Student: Which residue stands out at this site on the target, a YfiR family protein from Burkholderiales?

Tutor: An arginine on one of its strands, surrounded by a tyrosine, a methionine, an asparagine and glutamates from the starting minibinder. All structures and binding effects here are predictions from modelled interfaces, not measurements.

Student: Here is the target: MSGTGATIAGLMTEPAAVMGLALSRRRPCRPLAGSAAWRRLAAWSASLLLMCCAAGASAQVAATPASAPTVDEAKAAHLHRFAGFVEWPAASFSSPDAPIVVGVVGSPSLHKDLSLVVAGRLVQNRAIQVVELSEPRQVAGVHMLMITRGAAKRASEWLAACKGQPVLTVTDIPQGLERGAALGFVETEGRLRFEASVPAAEGAGVRLSSRLLSLAERVVK

And here is the starting binder: MEITMRVYLDDDGIYMAQLRYYSGSESGMGGFHVDVLYYDKEKKEWLPLQLSDEKENEIWEIGMKIEKNNEEDKAEEAAEEIIDIIKSNQ

The predicted pose of the binder on its target:
């Protein structure tokens, strides 16, 4: 998944605490990553100790582990993917090539992270255009609106401005669905999850795929 | 962090499905993160493999299902499924 966007290379120079590495060696595919053509002899005493302690015996090309994503990086990745599971009315696009417009309110960092994640990618054969918004009237022509906690004081104004327009509303403000948003981020045990409201999406004239709904922590129907 | 990998080799190259699991206590936002990579023999490094939007959506769903259902023990099966998606024709 593209949340971090990190290129991974060779980080496994650290002790072999990587738990899943050795498992790929038993596949019927040709062994990969240099079983190091291990010469058994020079390494077999040290390799045996390493195998016993590390649970991994393969001398494979190790990918560099990426850091865990920040909260905003994770939200950006989800917003990117949400766009692929939503149907907007055809009339909400000015042309077959018009972009999906995603508005971000109250978080310059999320605007930056989302812009990086969607750069150069197509969703439903459309580019994603990310815009930072400061006034509710700017939602005209927006397809997805992310109302962040930084906009909490005016959240009801933003939601009201989307009424009657085919805008999918998403928020990370607590109890976002109860506030009227169609999708709400929740953090549970340090993990990012989301909830969905079918009535809120349908009221906007936007359809959430059953595939997306199946991934939601909670679905209001 | 826990990592599950599956590597696939064919005439076109070397590919990896990598599932990274982070606990939420020490390393930022927890959960499963899926990377799809190819090995660039000239640069001697793994680089991100860009797939079609639908394949990337399918791969994202696999990771999210594991995340939603707390099915960490299914990461290896998921990595195999992701390799099959990488191999499939469009």
């Amino acid at each position: 998944m593209s949340g971090t966007g990190a290129t991974i290379a060779g980080l496994m120079t650290e002790p072999a605490a990587v738990m899943g590495l050795a498992l790929s060696r038993r596949r019927p595919c040709r062994p990969l990553a240099g079983s190091a053509a291990w010469r058994r002899l020079a390494a077999w005493s040290a390799s045996l100790l390493l195998m016993c302690c590390a649970a991994g015996a393969s001398a494979q090309v190790a990918a560099t582990p990426a850091s865990a994503p920040t909260v905003d990086e994770a939200k950006a990745a989800h917003l990117h993917r949400f766009a692929g599971f939503v149907e907007w009315p055809a009339a909400s696009f000015s042309s077959p090539d018009a972009p999906i417009v995603v508005g971000v309110v109250g978080s310059p960092s999320l605007h930056k992270d989302l812009s990086l994640v969607v750069a150069g990618r197509l969703v439903q054969n459309r580019a994603i255009q990310v815009v930072e918004l400061s006034e509710p009237r700017q939602v005209a022509g927006v397809h997805m609106l992310m109302i962040t906690r930084g906009a909490a004081k005016r959240a009801s104004e933003w939601l009201a401005a989307c009424k009657g327009q085919p805008v999918l509303t998403v928020t990370d403000i607590p109890q976002g669905l109860e506030r009227g948003a169609a999708l709400g981020f929740v953090e549970t045990e340090g993990r990012l999850r989301f909830e969905a409201s079918v009535p809120a999406a349908e009221g906007a004239g936007v359809r959430l795929s059953s595939r997306l709904l199946s991934l939601a922590e909670r679905v209001v129907k | 962090m826990e990592i599950t990998m599956r590597v696939y080799l064919d005439d076109d190259g070397i590919y990896m499905a990598q599932l990274r699991y982070y606990s939420g206590s020490e390393s930022g936002m927890g959960g499963f993160h899926v990377d799809v990579l190819y090995y660039d023999k000239e640069k001697k490094e793994w680089l991100p493999l860009q797939l079609s939007d639908e394949k990337e959506n399918e791969i994202w769903e696999i990771g999210m299902k594991i995340e939603k259902n707390n099915e960490e023990d299914k990461a290896e099966e998921a990595a195999e499924e992701i390799i099959d998606i990488i191999k499939s024709n469009q």

Tutor: That arginine is the target's Arg191. Nearby, the binder's helix lays Trp60 against target Phe82, Phe85, Leu212 and Leu215, while a binder loop follows the backbone at target Pro69. Each step is compared with the parent sequence, the best design up to then.

Student: Is the binder predicted to bind better or worse after R6W/Y22M?

Tutor: Far worse, apparently. In a binder loop, Tyr22 hydrogen-bonds to the backbone of target Ala66 and Ser67. Methionine has no hydroxyl, and loses those bonds and the contact with Pro69. Strand position 6 makes no lasting contact either way, though tryptophan might disturb the fold, so either substitution could be responsible.

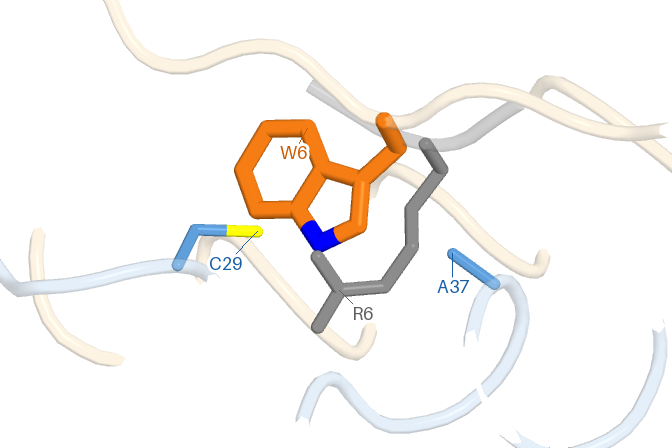
R6W near target Cys29 and Ala37, with the old binder overlaid on the new pose, the old side chain gray, the new one orange and target residues blue. These views use one predicted model apiece and draw its polar contacts as dashes; the discussion ignores those that don't recur across predictions.

Student: Is E45K/L47A an expected gain or loss for binding?

Tutor: Seemingly neither; a wash. Both strand positions lack steady target contact before and after, which probably explains why a charge reversal and a smaller side chain are tolerated.

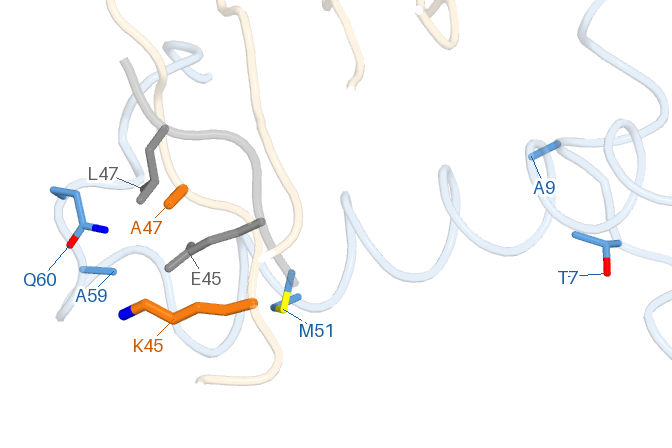
E45K/L47A with target Thr7, Ala9, Met51, Ala59 and Gln60.

Student: With Q18Y/S27A/K65Y, is the modelled complex more or less stable?

Tutor: Less stable. Tyr18, on a binder strand, finds target Met12, but loop residue 27 loses its faint touch on Ala68. In the helix, Lys65 rests against target Leu215, which tyrosine only grazes. The binder also shifts, breaking its Glu54 salt bridge to Arg211. These losses may outweigh the new contact.

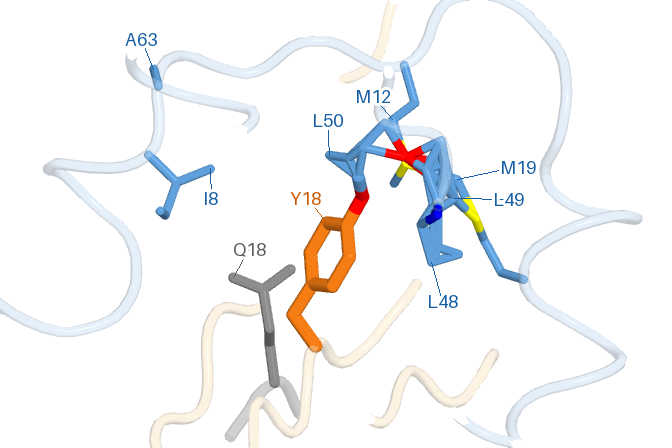
Q18Y with target Ile8, Met12, Met19 and Ala63 among its neighbours.

Student: Given G28M/E61Q/E67A, would the binder be expected to hold on more firmly?

Tutor: No, far less firmly, and no reliable placement emerges. In the parent sequence, helix residues Glu61 and Glu67 pair with target Arg211 and Arg191, and both substitutions remove the charge. Methionine also adds bulk at the loop's Gly28. The causes cannot be separated.

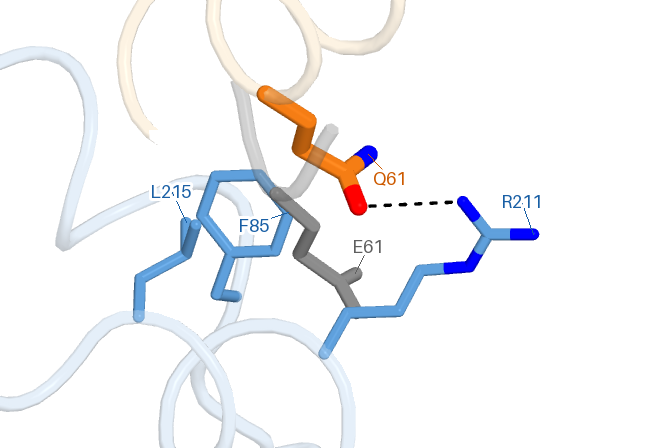
E61Q with target Phe85, Arg211 and Leu215.

Student: Does L9Q/G28K do anything to predicted binding?

Tutor: Yes, it strengthens it. Gly28 only brushes the target, whereas lysine hydrogen-bonds to the backbone of Ala68 and lies against Ala68 and Thr70. Its long stem and polar tip seem suited to that loop, although binder Tyr22 and Met29 lose some packing with Pro69. Strand position 9 stays out of contact, making Lys28 the likelier contributor. Both substitutions enter the parent sequence.

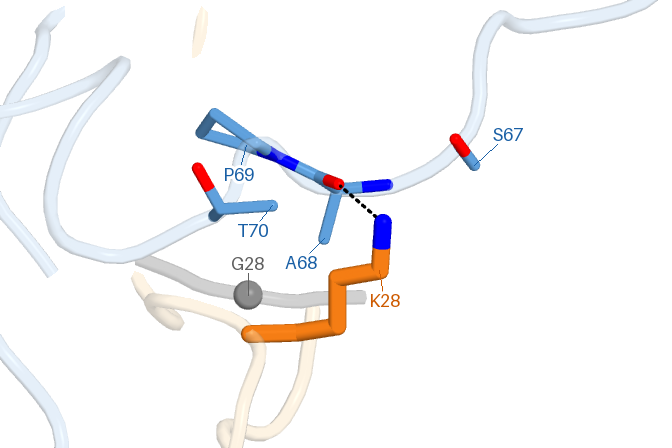
G28K with target Ser67, Ala68, Pro69 and Thr70.

Student: Does H33M/E61W make a stronger or weaker candidate in the predictions?

Tutor: Neither; it seems equivalent. Met33, on a binder strand, meets target Pro69 as histidine does. Trp61 gives up the Arg211 salt bridge but bonds to that residue's backbone and still covers Phe85 and Leu215. Binder Glu67 gains a salt bridge to Arg193, while Trp60 loses Phe82 and Leu212. It looks like an even trade, and the parent sequence stays.

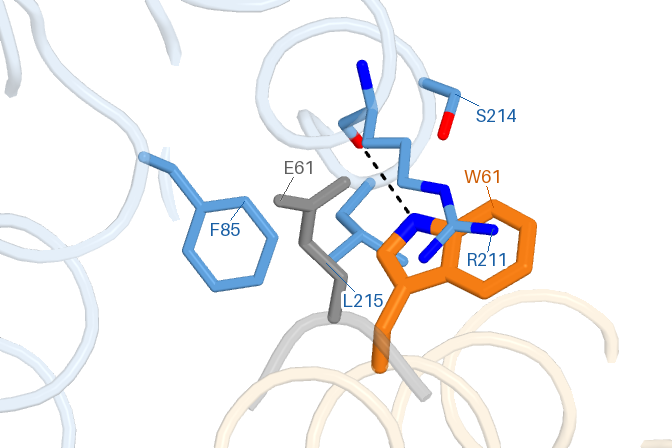
E61W with target Phe85, Arg211, Ser214 and Leu215.

Student: Is predicted binding better or worse after E45D/E61D?

Tutor: Much worse, apparently. Position 45 remains out of contact. Asp61 keeps the charge but is shorter, losing the Arg211 salt bridge and its reach to target Phe85 and Leu215. Binder Asp53 and Asn57 also let go of Arg81. Since tryptophan is tolerated at 61, I infer that reach matters there and charge alone is insufficient.

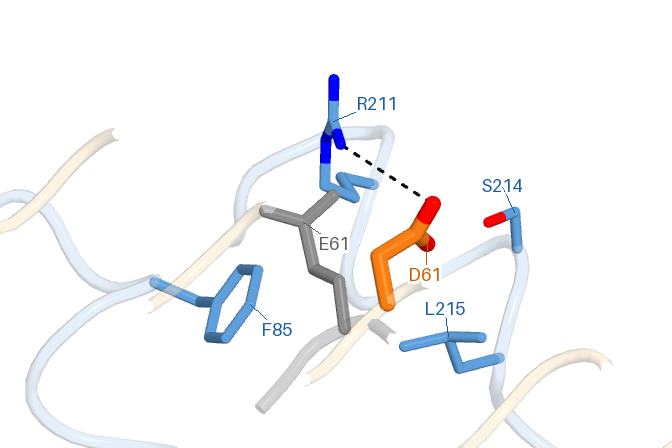
E61D with target Phe85, Arg211, Ser214 and Leu215.

Student: Would you call G31N/N57S/E72N a predicted gain or loss?

Tutor: Seemingly a loss. In the helix, Ser57 keeps asparagine's contacts with target Arg81 and Phe85. But neutral Asn72, in a loop, cannot keep the salt bridge to Arg191, and Asn31 loses glycine's faint contact with it. Nearby, binder Met29 loses its backbone bond to Pro69. The damage plausibly lies in these loops.

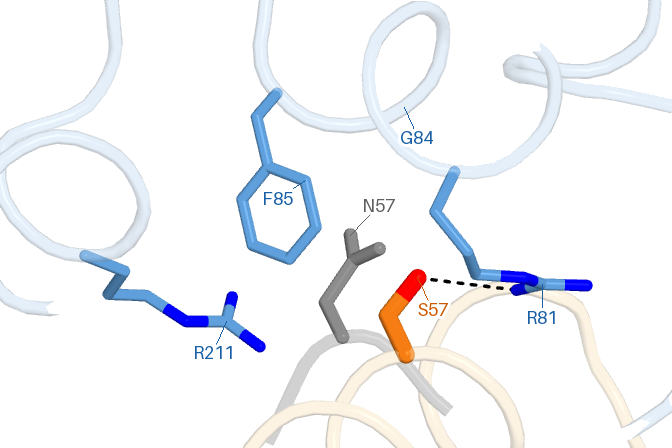
N57S with target Arg81, Gly84, Phe85 and Arg211.

Student: If Q9L/M64S/K68E goes in, is the computed complex more or less stable?

Tutor: Far less stable, with the binder sitting differently. Position 9 reverts, still without contact. In the helix, Met64 spans target His78, Phe194 and Leu215, while little serine reaches only Leu215. Lys68 bonds to the backbone of Ser214 and Ala216; glutamate cannot donate such bonds and loses contact altogether. Both losses probably matter.

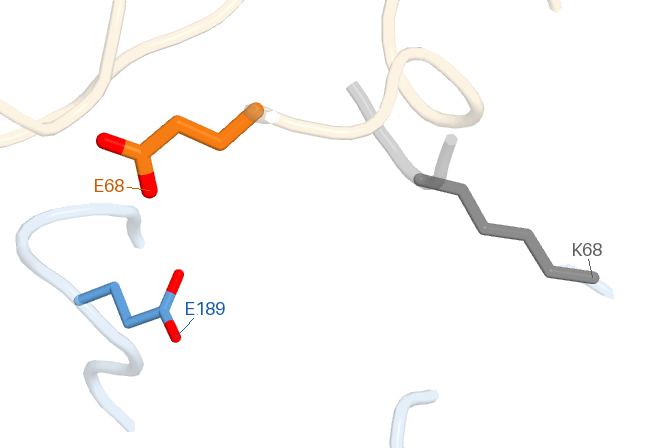
K68E near target Glu189, with the old binder overlaid on the new pose.

Student: With W46F/D53E/E67H, would the modelled binder grip more firmly?

Tutor: Yes, more firmly. Phe46, on a strand, keeps tryptophan's contact with target Val61. In the helix, Glu53 trades aspartate's Arg81 salt bridge for contact with Val123 and a bond to the backbone of Gln124. His67 gives up the Arg191 salt bridge but hydrogen-bonds to Arg191, Leu192 and Arg193 through backbone atoms on one side or the other. That closer fit to the target strand may help, though no substitution is isolated. All three join the parent sequence.

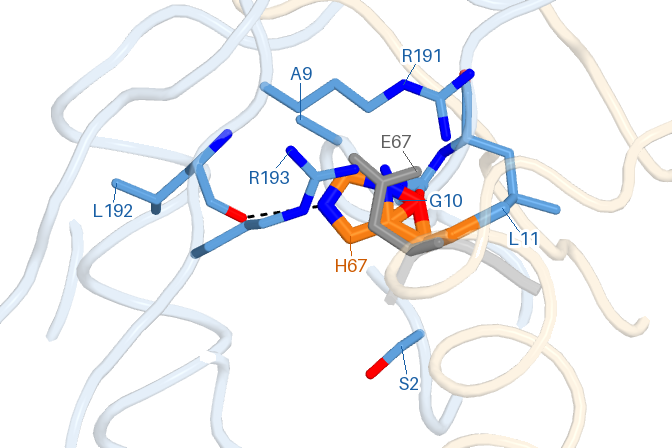
E67H with target Arg191, Leu192 and Arg193 among the residues drawn.

Student: Does K28T/E72D affect predicted binding at all?

Tutor: Yes, it weakens it. Asp72 retains the salt bridge to target Arg191. Thr28 touches Ala68 and Pro69 but loses lysine's backbone bond and its contact with Thr70, and binder His33 slips off Pro69. Threonine may simply be too short.

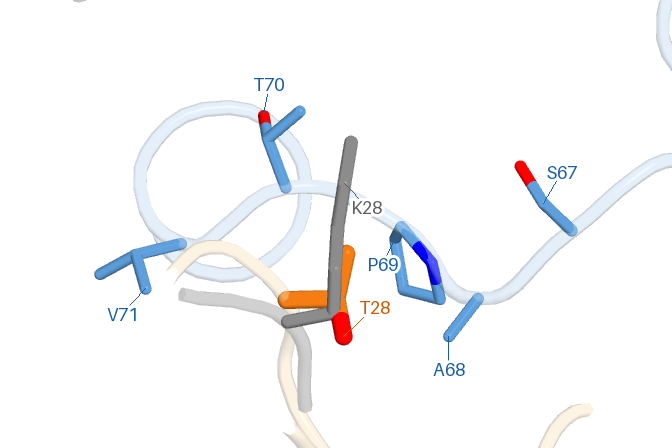
K28T with the target stretch from Ser67 to Val71.

Student: Is E2Q/K68P expected to be a stronger or weaker candidate?

Tutor: Weaker, it seems. Gln2, on a strand, picks up target Leu23. Pro68 touches Arg191 but forfeits lysine's contacts with Arg193, Ser214, Leu215 and Ala216, and neighbouring His67 loses its hold on Arg191 and Leu192. Like glutamate, proline has no side-chain donor, and it may also distort the helix.

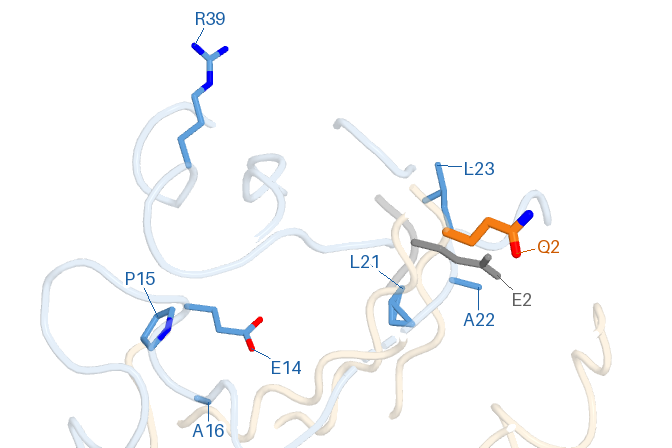
E2Q with target Leu21, Ala22 and Leu23 among its neighbours.

Student: Should we expect better or worse binding after R6W/Y21L/F32Q?

Tutor: Far worse, apparently, and the binder cannot be placed dependably. None of these strand residues steadily touches the target in the parent sequence, so contacts do not explain it. R6W appears in an earlier large loss too, but never alone.

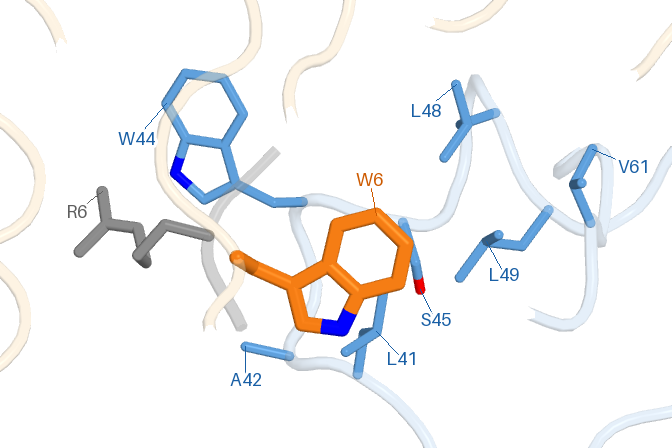
R6W near target Leu41, Trp44 and Leu48, with the variant overlaid on the earlier design's pose.

Student: Is H33Y/I66M a gain or a loss for computed binding?

Tutor: Seemingly neither. Tyr33 meets target Pro69, as histidine and methionine do, and helix position 66 only skims Arg191 either way. Elsewhere, binder Met64 regains Phe194 while Asn70 loses its bond to Glu189. The parent sequence is retained.

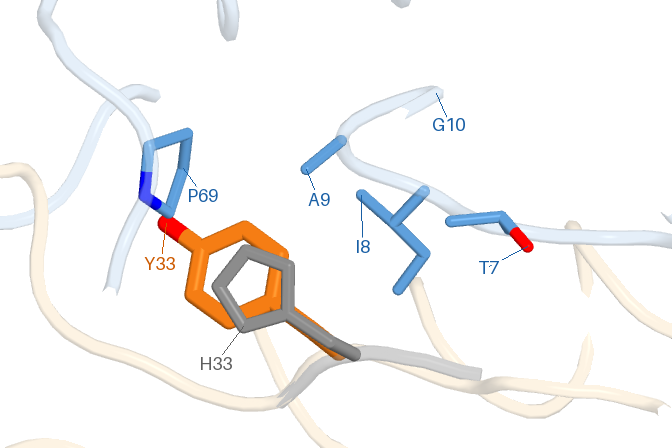
H33Y with target Pro69 and the stretch from Thr7 to Gly10.

Student: Would Y21L/F32M/L37A make the predicted complex more or less stable?

Tutor: Less stable, and the binder settles in another arrangement. These strand positions start without steady contact; afterwards Leu21 grazes target Arg191 and Ala37 meets Trp44. That does not explain the loss. Both variants replacing Tyr21 and Phe32 fare poorly, so those rings may support the binder's own fold.

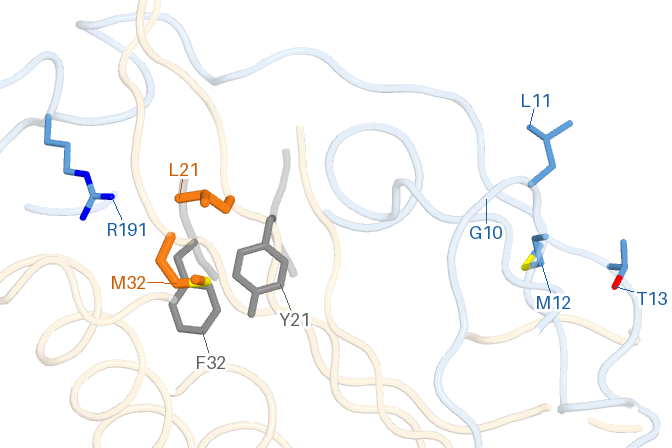
F32M and Y21L with target Gly10 to Thr13 and Arg191.

Student: Which design comes out best overall?

Tutor: The one carrying L9Q/G28K/W46F/D53E/E67H, predicted to bind far better than the start, with a confidently modelled interface: MEITMRVYQDDDGIYMAQLRYYSGSESKMGGFHVDVLYYDKEKKEFLPLQLSEEKENEIWEIGMKIHKNNEEDKAEEAAEEIIDIIKSNQ

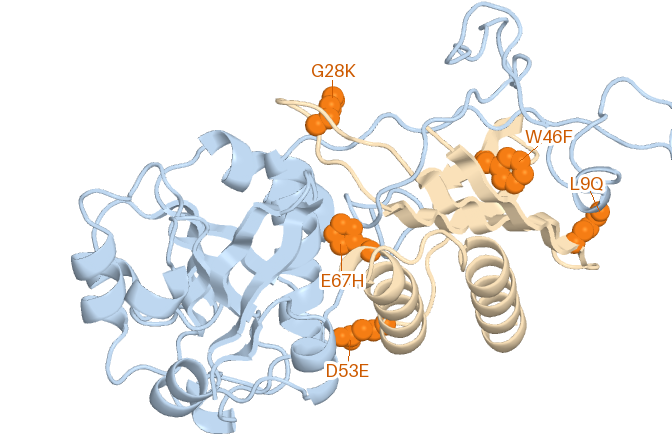
The whole final complex, with the target pale blue, the binder pale orange and side chains that differ from the start as orange spheres.

Student: So what does this target want from a binder?

Tutor: The predictions favor a helix with large hydrophobic side chains, Trp60 and Met64, on the target patch around Phe85 and Leu215, flanked by acids: Glu56 for Arg81 and Arg121, and Glu54 and Glu61 for Arg211. Trp60 is never varied, so its role rests on contacts alone.

They also favor hydrogen bonds to the target's backbone: from lysines at binder positions 28 and 68, from Glu53 and His67, and from the main chain of Met29 and Gly30. An acid at binder position 72 suits Arg191, while position 33 accepts several bulky side chains against Pro69.

They disfavor shortening binder residues 28, 61 or 64, putting glutamate or proline at 68, introducing tryptophan at 6, and replacing the aromatics at 21, 22 and 32. Because substitutions always come in groups, each preference remains an inference.